Nanobody variants against a RovC-like DNA-binding domain

The target is a bacterial T6SS transcription factor RovC-like DNA-binding domain-containing protein.

Target sequence: MRVTISSLQDVPPQGAVVTEYDRRHMTQYMRLLDAAGEGASWQEAAQIILGLDAQKEPERVRLVHDAHLERARWLSSEGYRQLAAGRTG

Starting nanobody, numbered sequentially along the chain: EVQLVESGGGLVQPGGSLRLSCAASRFTFSIYPMYWVRQAPGKGLEWVSEINAYTGTIKYPDSVKGRFTISRDNAKNTLYLQMNSLRPEDTAVYYCAAFVFTLLSDGQPYPVEYRGQGTLVTVSS

Predicted complex (target, then binder):
């Protein structure tokens, strides 16, 4: 399987509607959620999941990680309802 | 695959109490909202309670508000429903449930609803 990584923005599009950016990064969001739930550090999660080097740009990397984790939490707690309703074959 | 197992159902008189448990495994329990639904004989599913993973926000429909209390213990991967002041109309099979992001055959993670087998609560004189 080819791993396709979409262009990563520093902050995902915000708002109460699931976006195409969200859909393209859903695997990264899911992995961020799991990592946080298992107690992984933001440095480890950012490196492994987002491909960012926290040693070189720690403030930016923290911001990118936290913004995507926050969006992922919204997806798991609220936004999933839009996805569940829209995935009927 | 996600596994949810309910227990604690039984026969109880009106006005009585029961505590239901839901043992969760094979997913990261602490990051997902959890909820209870019930199905009375011959009826459709009715939402009964929900607890958010991050905000701790708890919701109930008017039919059970003040009588039922949902809680979760993330260290034990267990969801609870304390049911007090039970009425005959509370008779139902009770299910715990969650939407868990699951990789489907197309390779995309998608929120899939999982429910346990249910536990029967009968409220009768």
């Amino acid at each position: 399987m080819r791993v396709t990584i979409s262009s990563l923005q520093d902050v995902p599009p915000q708002g109460a509607v699931v976006t195409e950016y969200d859909r393209r990064h859903m695997t990264q969001y899911m992995r961020l959620l799991d990592a946080a739930g298992e107690g992984a550090s933001w440095q480890e999660a950012a490196q492994i999941i987002l491909g960012l080097d926290a040693q070189k740009e720690p403030e930016r990397v923290r911001l990118v990680h936290d913004a995507h984790l926050e969006r992922a939490r919204w997806l798991s707690s609220e936004g999933y309802r839009q996805l569940a309703a829209g995935r009927t074959g | 695959e996600v596994q949810l197992v309910e227990s604690g159902g039984g026969l109880v008189q009106p006005g009585g109490s029961l505590r239901l448990s839901c043992a969760a495994s094979r997913f990261t329990f602490s990051i997902y909202p959890m909820y209870w639904v019930r199905q009375a004989p011959g009826k459709g599913l009715e939402w009964v309670s929900e607890i958010n993973a991050y905000t701790g926000t708890i919701k109930y429909p008017d039919s059970v508000k003040g009588r039922f209390t949902i809680s979760r213990d993330n260290a034990k991967n267990t969801l609870y429903l304390q049911m007090n002041s039970l009425r005959p109309e509370d008779t139902a099979v009770y299910y715990c449930a969650a939407f868990v992001f699951t990789l489907l055959s197309d390779g995309q993670p998608y929120p899939v609803e999982y429910r346990g087998q249910g536990t029967l609560v009968t409220v009768s004189s």

Every structure and binding effect described here is a computed prediction, not a measurement.

1. G107A/Y110N changes two CDR3 residues. G107 grazes target T27, while Y110 lies against target L83 and R87 and hydrogen-bonds to the L83 backbone. The predicted effect is that binding gets much weaker. The variant has no reliable placement on the target. Either mutation could disturb the loop, and their effects cannot be separated.

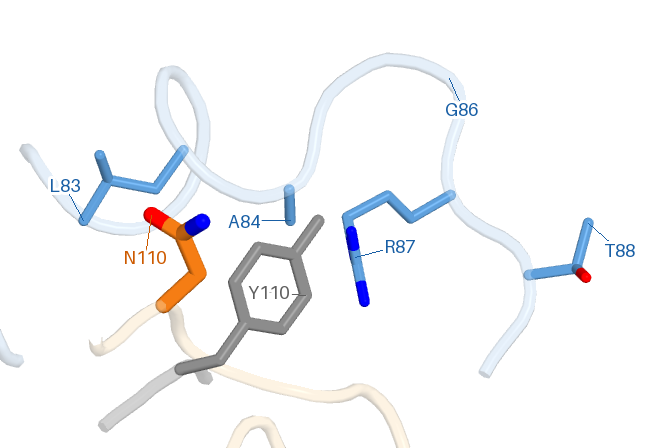
Y110N near target L83, A84 and R87, with the old side chain gray, the new one orange and target residues blue. Throughout, dashed lines are the polar contacts of just the one model drawn; the description keeps to bonds found in a majority of the models.

2. P109A replaces a CDR3 proline that rests on target M26, T27 and M30. What this does to predicted binding is weaken it. Alanine keeps M26 and M30 but loses T27. Binder F101 trades target Y80 and L83 for L33, and binder Y110 loses its hydrogen bond, suggesting that in this parent the proline helps position its neighbors.

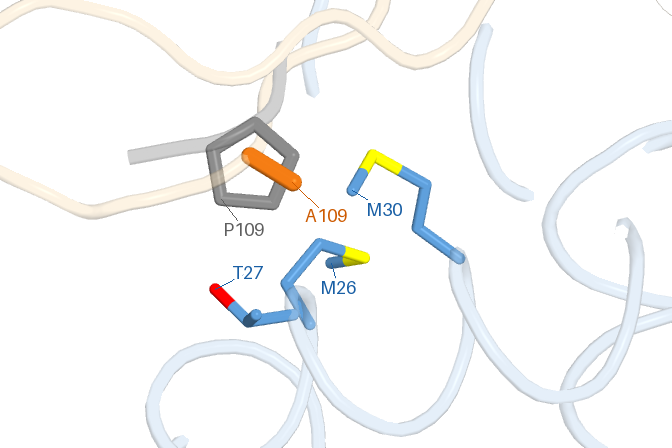
P109A beside target M26, T27 and M30.

3. Y54E/F101L alters a CDR2 tyrosine lying against target R73 and a CDR3 phenylalanine nestled among target M26, M30, L75, S76, Y80 and L83. The model indicates greatly impaired binding, and no dependable complex emerges. Leucine may underfill this largely hydrophobic pocket between helices, although the loss of the tyrosine ring could also contribute.

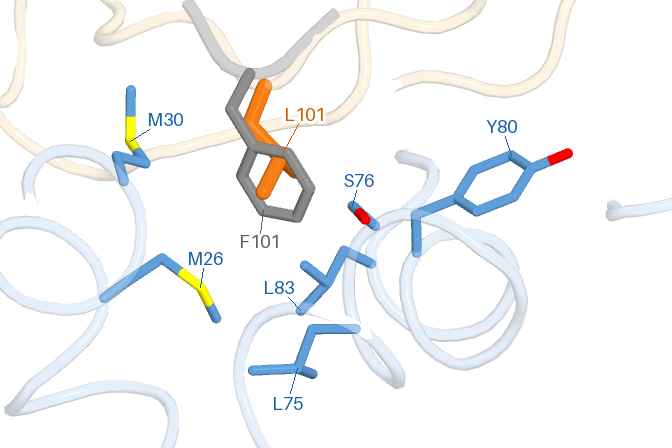
F101L among target M26, M30, L75, S76, Y80 and L83.

4. Y32L/L104K changes Y32 in CDR1, which contacts target S76, and L104 in CDR3, which brushes target R87. When the pair is modeled, the complex is strongly destabilized and its geometry becomes uncertain. Lost aromatic packing and a positive charge placed near an arginine are both plausible causes.

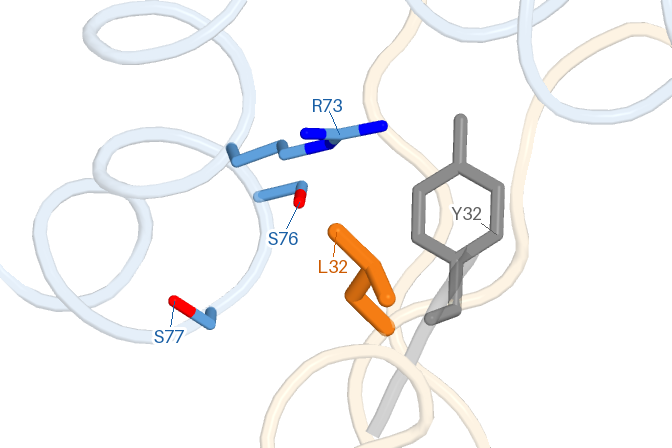
Y32L, overlaid on the parent's pose, with target R73, S76 and S77.

5. L103E puts an acidic side chain in place of a CDR3 leucine that touches target M30. The expected effect is that binding gets stronger. The glutamate makes no lasting contact with the target, so the contacts do not explain the gain. This variant becomes the parent.

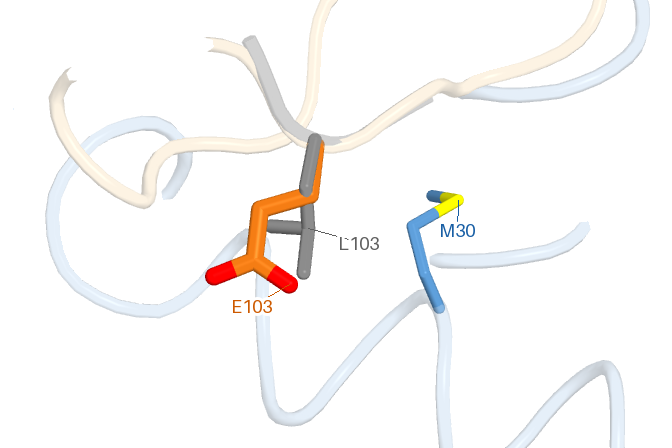
L103E beside target M30.

6. Q108T/P109A changes adjacent CDR3 residues. Q108 lightly touches target R23 and M26, and P109 sits on M26, T27 and M30. What the pair does to computed binding is weaken it sharply. T108 only grazes T27, and A109 retains just M26. The backbone of binder G107 gains a hydrogen bond to T27, but binder K59 approaches the similarly charged target R81. Reduced packing and charge repulsion may outweigh the new bond.

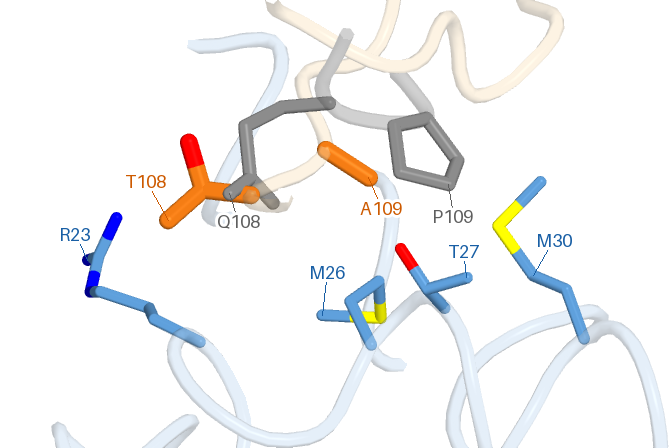
Q108T/P109A with target R23, M26, T27 and M30.

7. E50R/F101M replaces the CDR2 glutamate that forms a salt bridge with target R81, along with the ring that contacts target M26, M30, Y80 and L83 in this parent. The prediction is severely impaired binding, with no well-defined arrangement of the two chains. Arginine would probably repel R81, and flexible methionine may be a poor substitute for a flat ring.

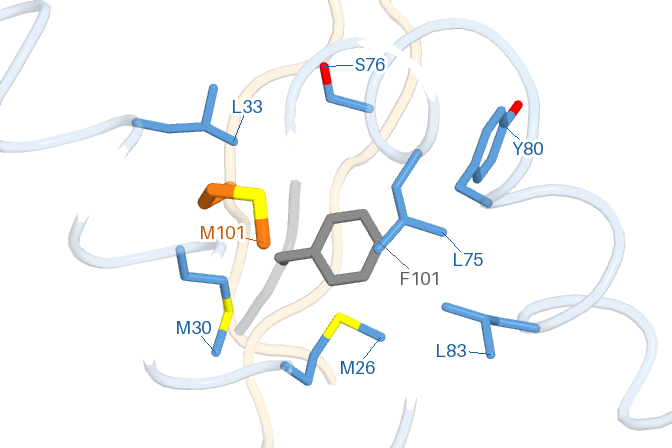
F101M among target residues including M26, M30, Y80 and L83.

8. E50K/F99L changes the same partner of target R81, together with a CDR3 phenylalanine lying on target Y80 and A84. When this variant is modeled, the complex is greatly destabilized, and its contacts cannot be assigned with confidence. Charge reversal is again a plausible cause, but the loss of a ring again accompanies it.

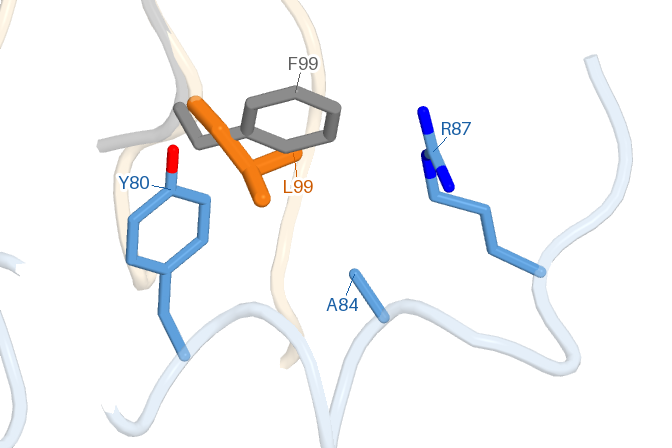
F99L, overlaid on the parent's pose, with target Y80, A84 and R87.

9. I31L/F101L places leucine at two sites. I31 in CDR1 touches target L33 and hydrogen-bonds through its backbone to target S76, while F101 occupies the hydrophobic pocket. The predicted effect is that binding gets far weaker. No trustworthy binding geometry results. F101L is shared with variant 3, which casts suspicion on it without isolating it.

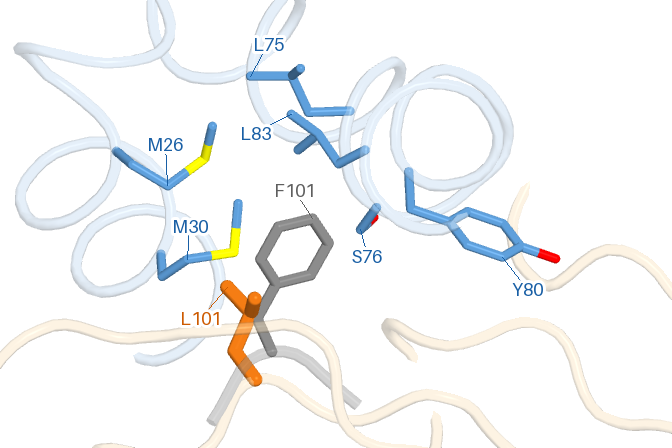
F101L, overlaid on the parent's pose, with target residues including M26, M30, Y80 and L83.

10. P33A/Y54R changes a CDR1 proline that contacts target S77 and the CDR2 tyrosine on target R73. What these mutations do to modeled binding is weaken it. A33 touches target S77 and Y80, and R54 forms a salt bridge with target E70 while lying against R73 and W74. However, binder T28 loses its hydrogen bond to target D34. The added contacts may come at the expense of the fit along CDR1.

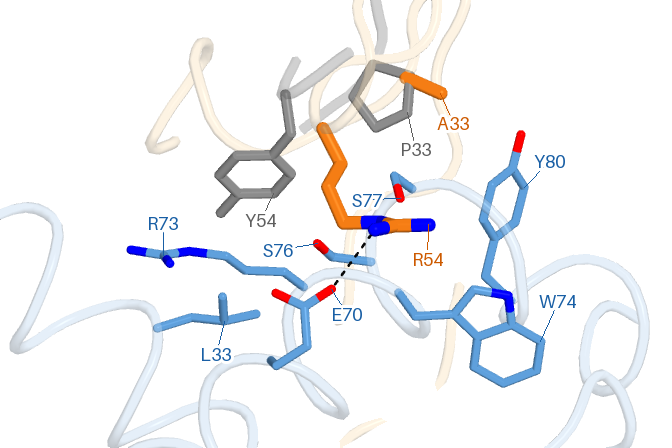
P33A/Y54R with target residues including E70, R73, W74, S77 and Y80.

11. I31L/P111V alters the isoleucine on target L33 and a CDR3 proline set against target Y80 and L83. The model reports heavily impaired binding and cannot place the nanobody reliably. Leucine branches differently from isoleucine, and valine lacks proline's backbone constraint, so either could spoil the local fit.

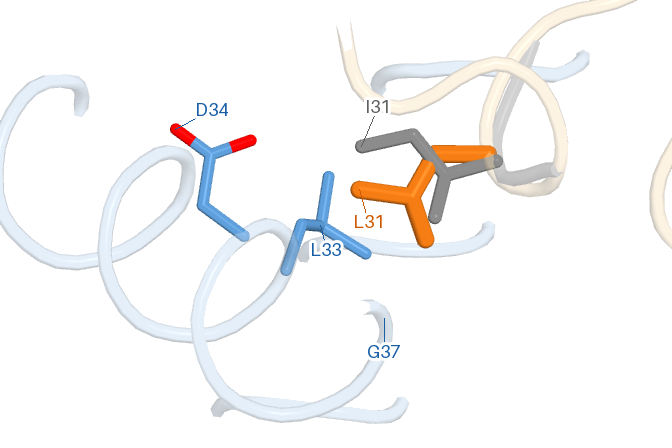
I31L, overlaid on the parent's pose, with target L33, D34 and G37.

12. I31A/Q108T shortens both the isoleucine on target L33 and the glutamine that skims target R23 and M26. When the pair is modeled, the complex is greatly stabilized. A31 preserves the L33 contact and the backbone hydrogen bond to target S76, while T108 has no persistent partner. Binder Y54 gains packing against target S77, as does binder Y110 against target R87. A smaller residue at 31 may let the nanobody settle closer, though neither mutation is tested alone. This variant becomes the parent.

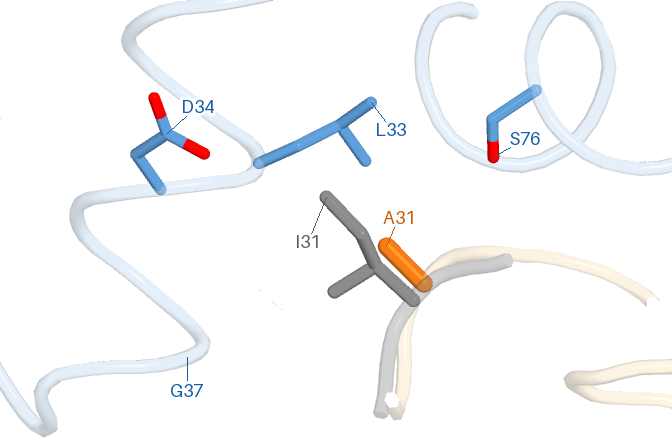
I31A with target L33, D34, G37 and S76.

13. F101L/Y110G replaces two CDR3 rings. F101 contacts target M26, M30, L75, S76, Y80 and L83, and Y110 lies against target L83 and R87, hydrogen-bonding to the backbone of each. The expected effect is that binding gets weaker. L101 only brushes the pocket walls, G110 holds no stable contact, and binder P109 loses target M30. The loose fit suggests that leucine cannot fill the space the phenyl ring occupies.

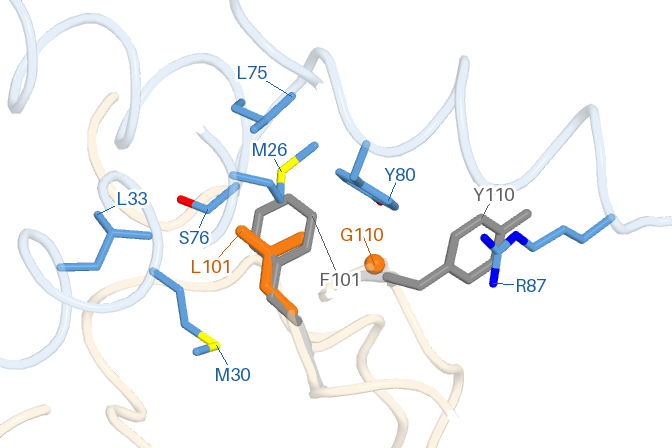
F101L/Y110G with target residues including M26, M30, L75, Y80 and R87.

14. Y54D/F101M exchanges the tyrosine now resting on target R73 and S77, as well as the phenylalanine in the pocket. What this does to predicted binding is weaken it drastically, leaving no credible bound structure. Aspartate might attract R73, but any such benefit appears too small to offset the loss of aromatic packing.

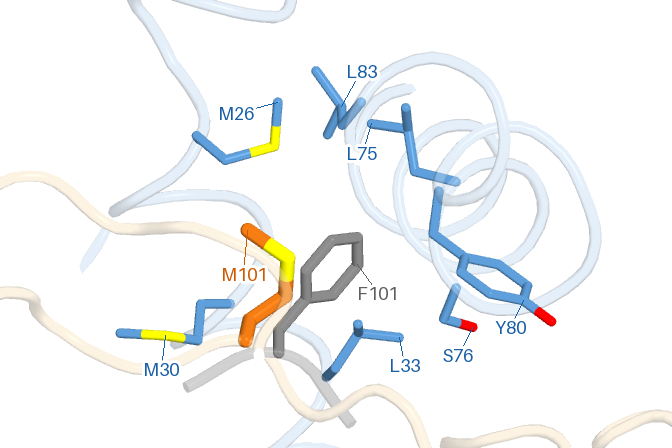
F101M among target M26, M30, L33, L75, S76, Y80 and L83.

15. P109A/Y110G replaces the proline on target M26, T27 and M30 and the tyrosine that engages target L83 and R87. The model indicates improved binding. A109 keeps M26 and M30, G110 grazes M26, and binder F101 gains contact with target L33. Since P109A alone is unfavorable in the starting design, its effect seems to depend on context, perhaps because an adjacent glycine lets the loop relax around F101. Both mutations pass into the parent.

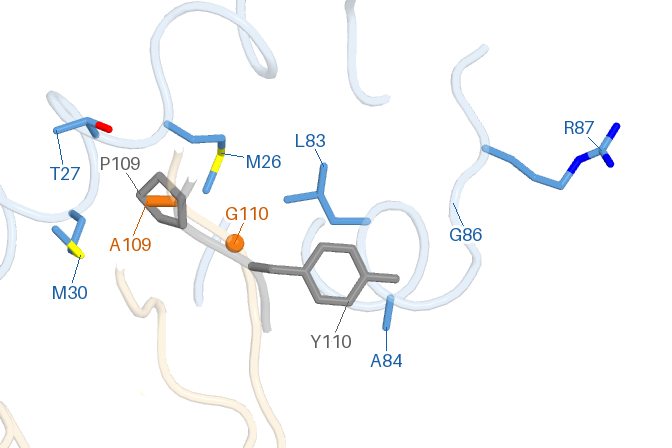
P109A/Y110G with target residues including M26, T27, M30, L83 and R87.

16. A31M/F101W enlarges the alanine on target L33 and the ring now surrounded by target M26, M30, L33, L75, S76 and Y80. When this variant is modeled, the complex is severely destabilized and has no clear orientation. Crowding at either site, or at both, is a reasonable explanation.

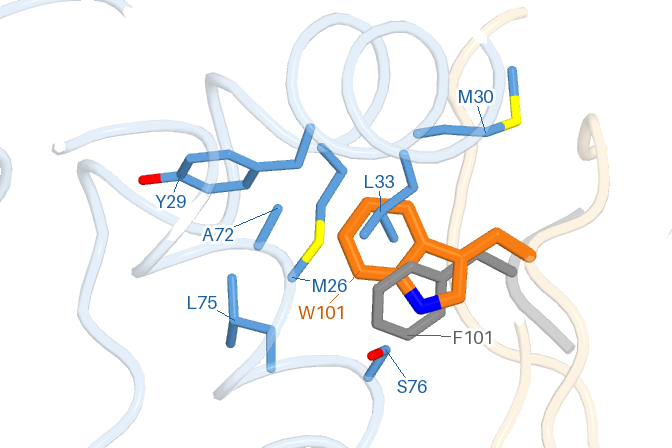
F101W among target M26, Y29, M30, L33, A72, L75 and S76.

17. F101S/P111F changes the pocket phenylalanine and the proline lying against target Y80, L83 and A84. The computed effect is that binding gets much weaker, and the new contacts remain unresolved. Small, polar serine probably leaves the pocket empty, while a bulky ring at 111 may crowd the target helix.

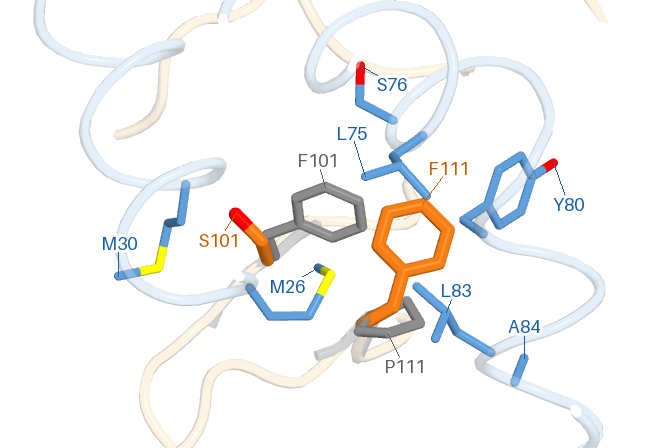
F101S/P111F, overlaid on the parent's pose, with target residues including M26, M30, Y80, L83 and A84.

The best design overall is variant 15, which carries I31A/L103E/Q108T/P109A/Y110G. It is predicted to bind far better than the starting nanobody, and its interface is modeled with confidence.

Final sequence: EVQLVESGGGLVQPGGSLRLSCAASRFTFSAYPMYWVRQAPGKGLEWVSEINAYTGTIKYPDSVKGRFTISRDNAKNTLYLQMNSLRPEDTAVYYCAAFVFTELSDGTAGPVEYRGQGTLVTVSS

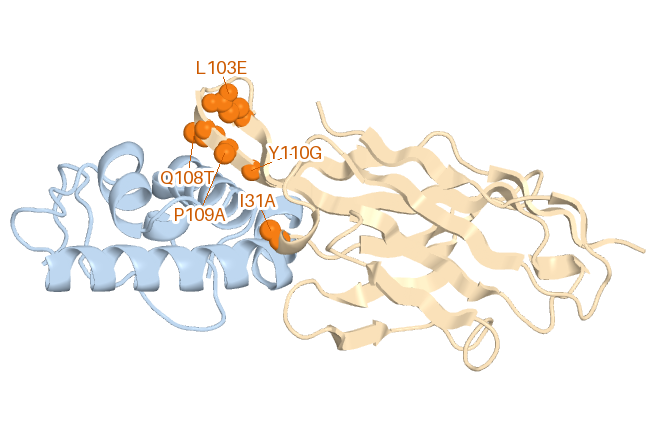
The whole final complex, with the target pale blue, the binder pale orange and the side chains that differ from the start shown as orange spheres.

The predictions favor a binder that places phenylalanine 101 in the pocket formed by target M26, M30, L33, L75, S76 and Y80. Every variant with leucine, methionine, serine or tryptophan there fares worse, although each also carries a second mutation. Binder F99 and P111 extend this nonpolar contact across the patch formed by target Y80, L83 and A84, where an aromatic ring and a compact proline appear worth keeping.

Around this core, the favored design pairs an acidic residue, E50, with target R81, and hydrogen-bonds binder T28 to target D34 and binder N52 to target E78. Binder Y32, P33 and Y54 lay their rings along the helix bearing target R73, S76 and S77. At binder position 31, alanine is enough to touch target L33 while the backbone bonds to S76.

Elsewhere in CDR3, more contact does not always mean better predicted binding. Glutamate is preferred to leucine at 103 despite having no steady partner, and small residues at 109 and 110 are favored when introduced together. The changes to avoid, on evidence drawn mostly from paired mutations, are replacing F101, putting a positive charge at 50, using leucine or methionine at 31, giving up the rings at 32, 54, 99 or 111, and changing P109 to alanine while Y110 remains.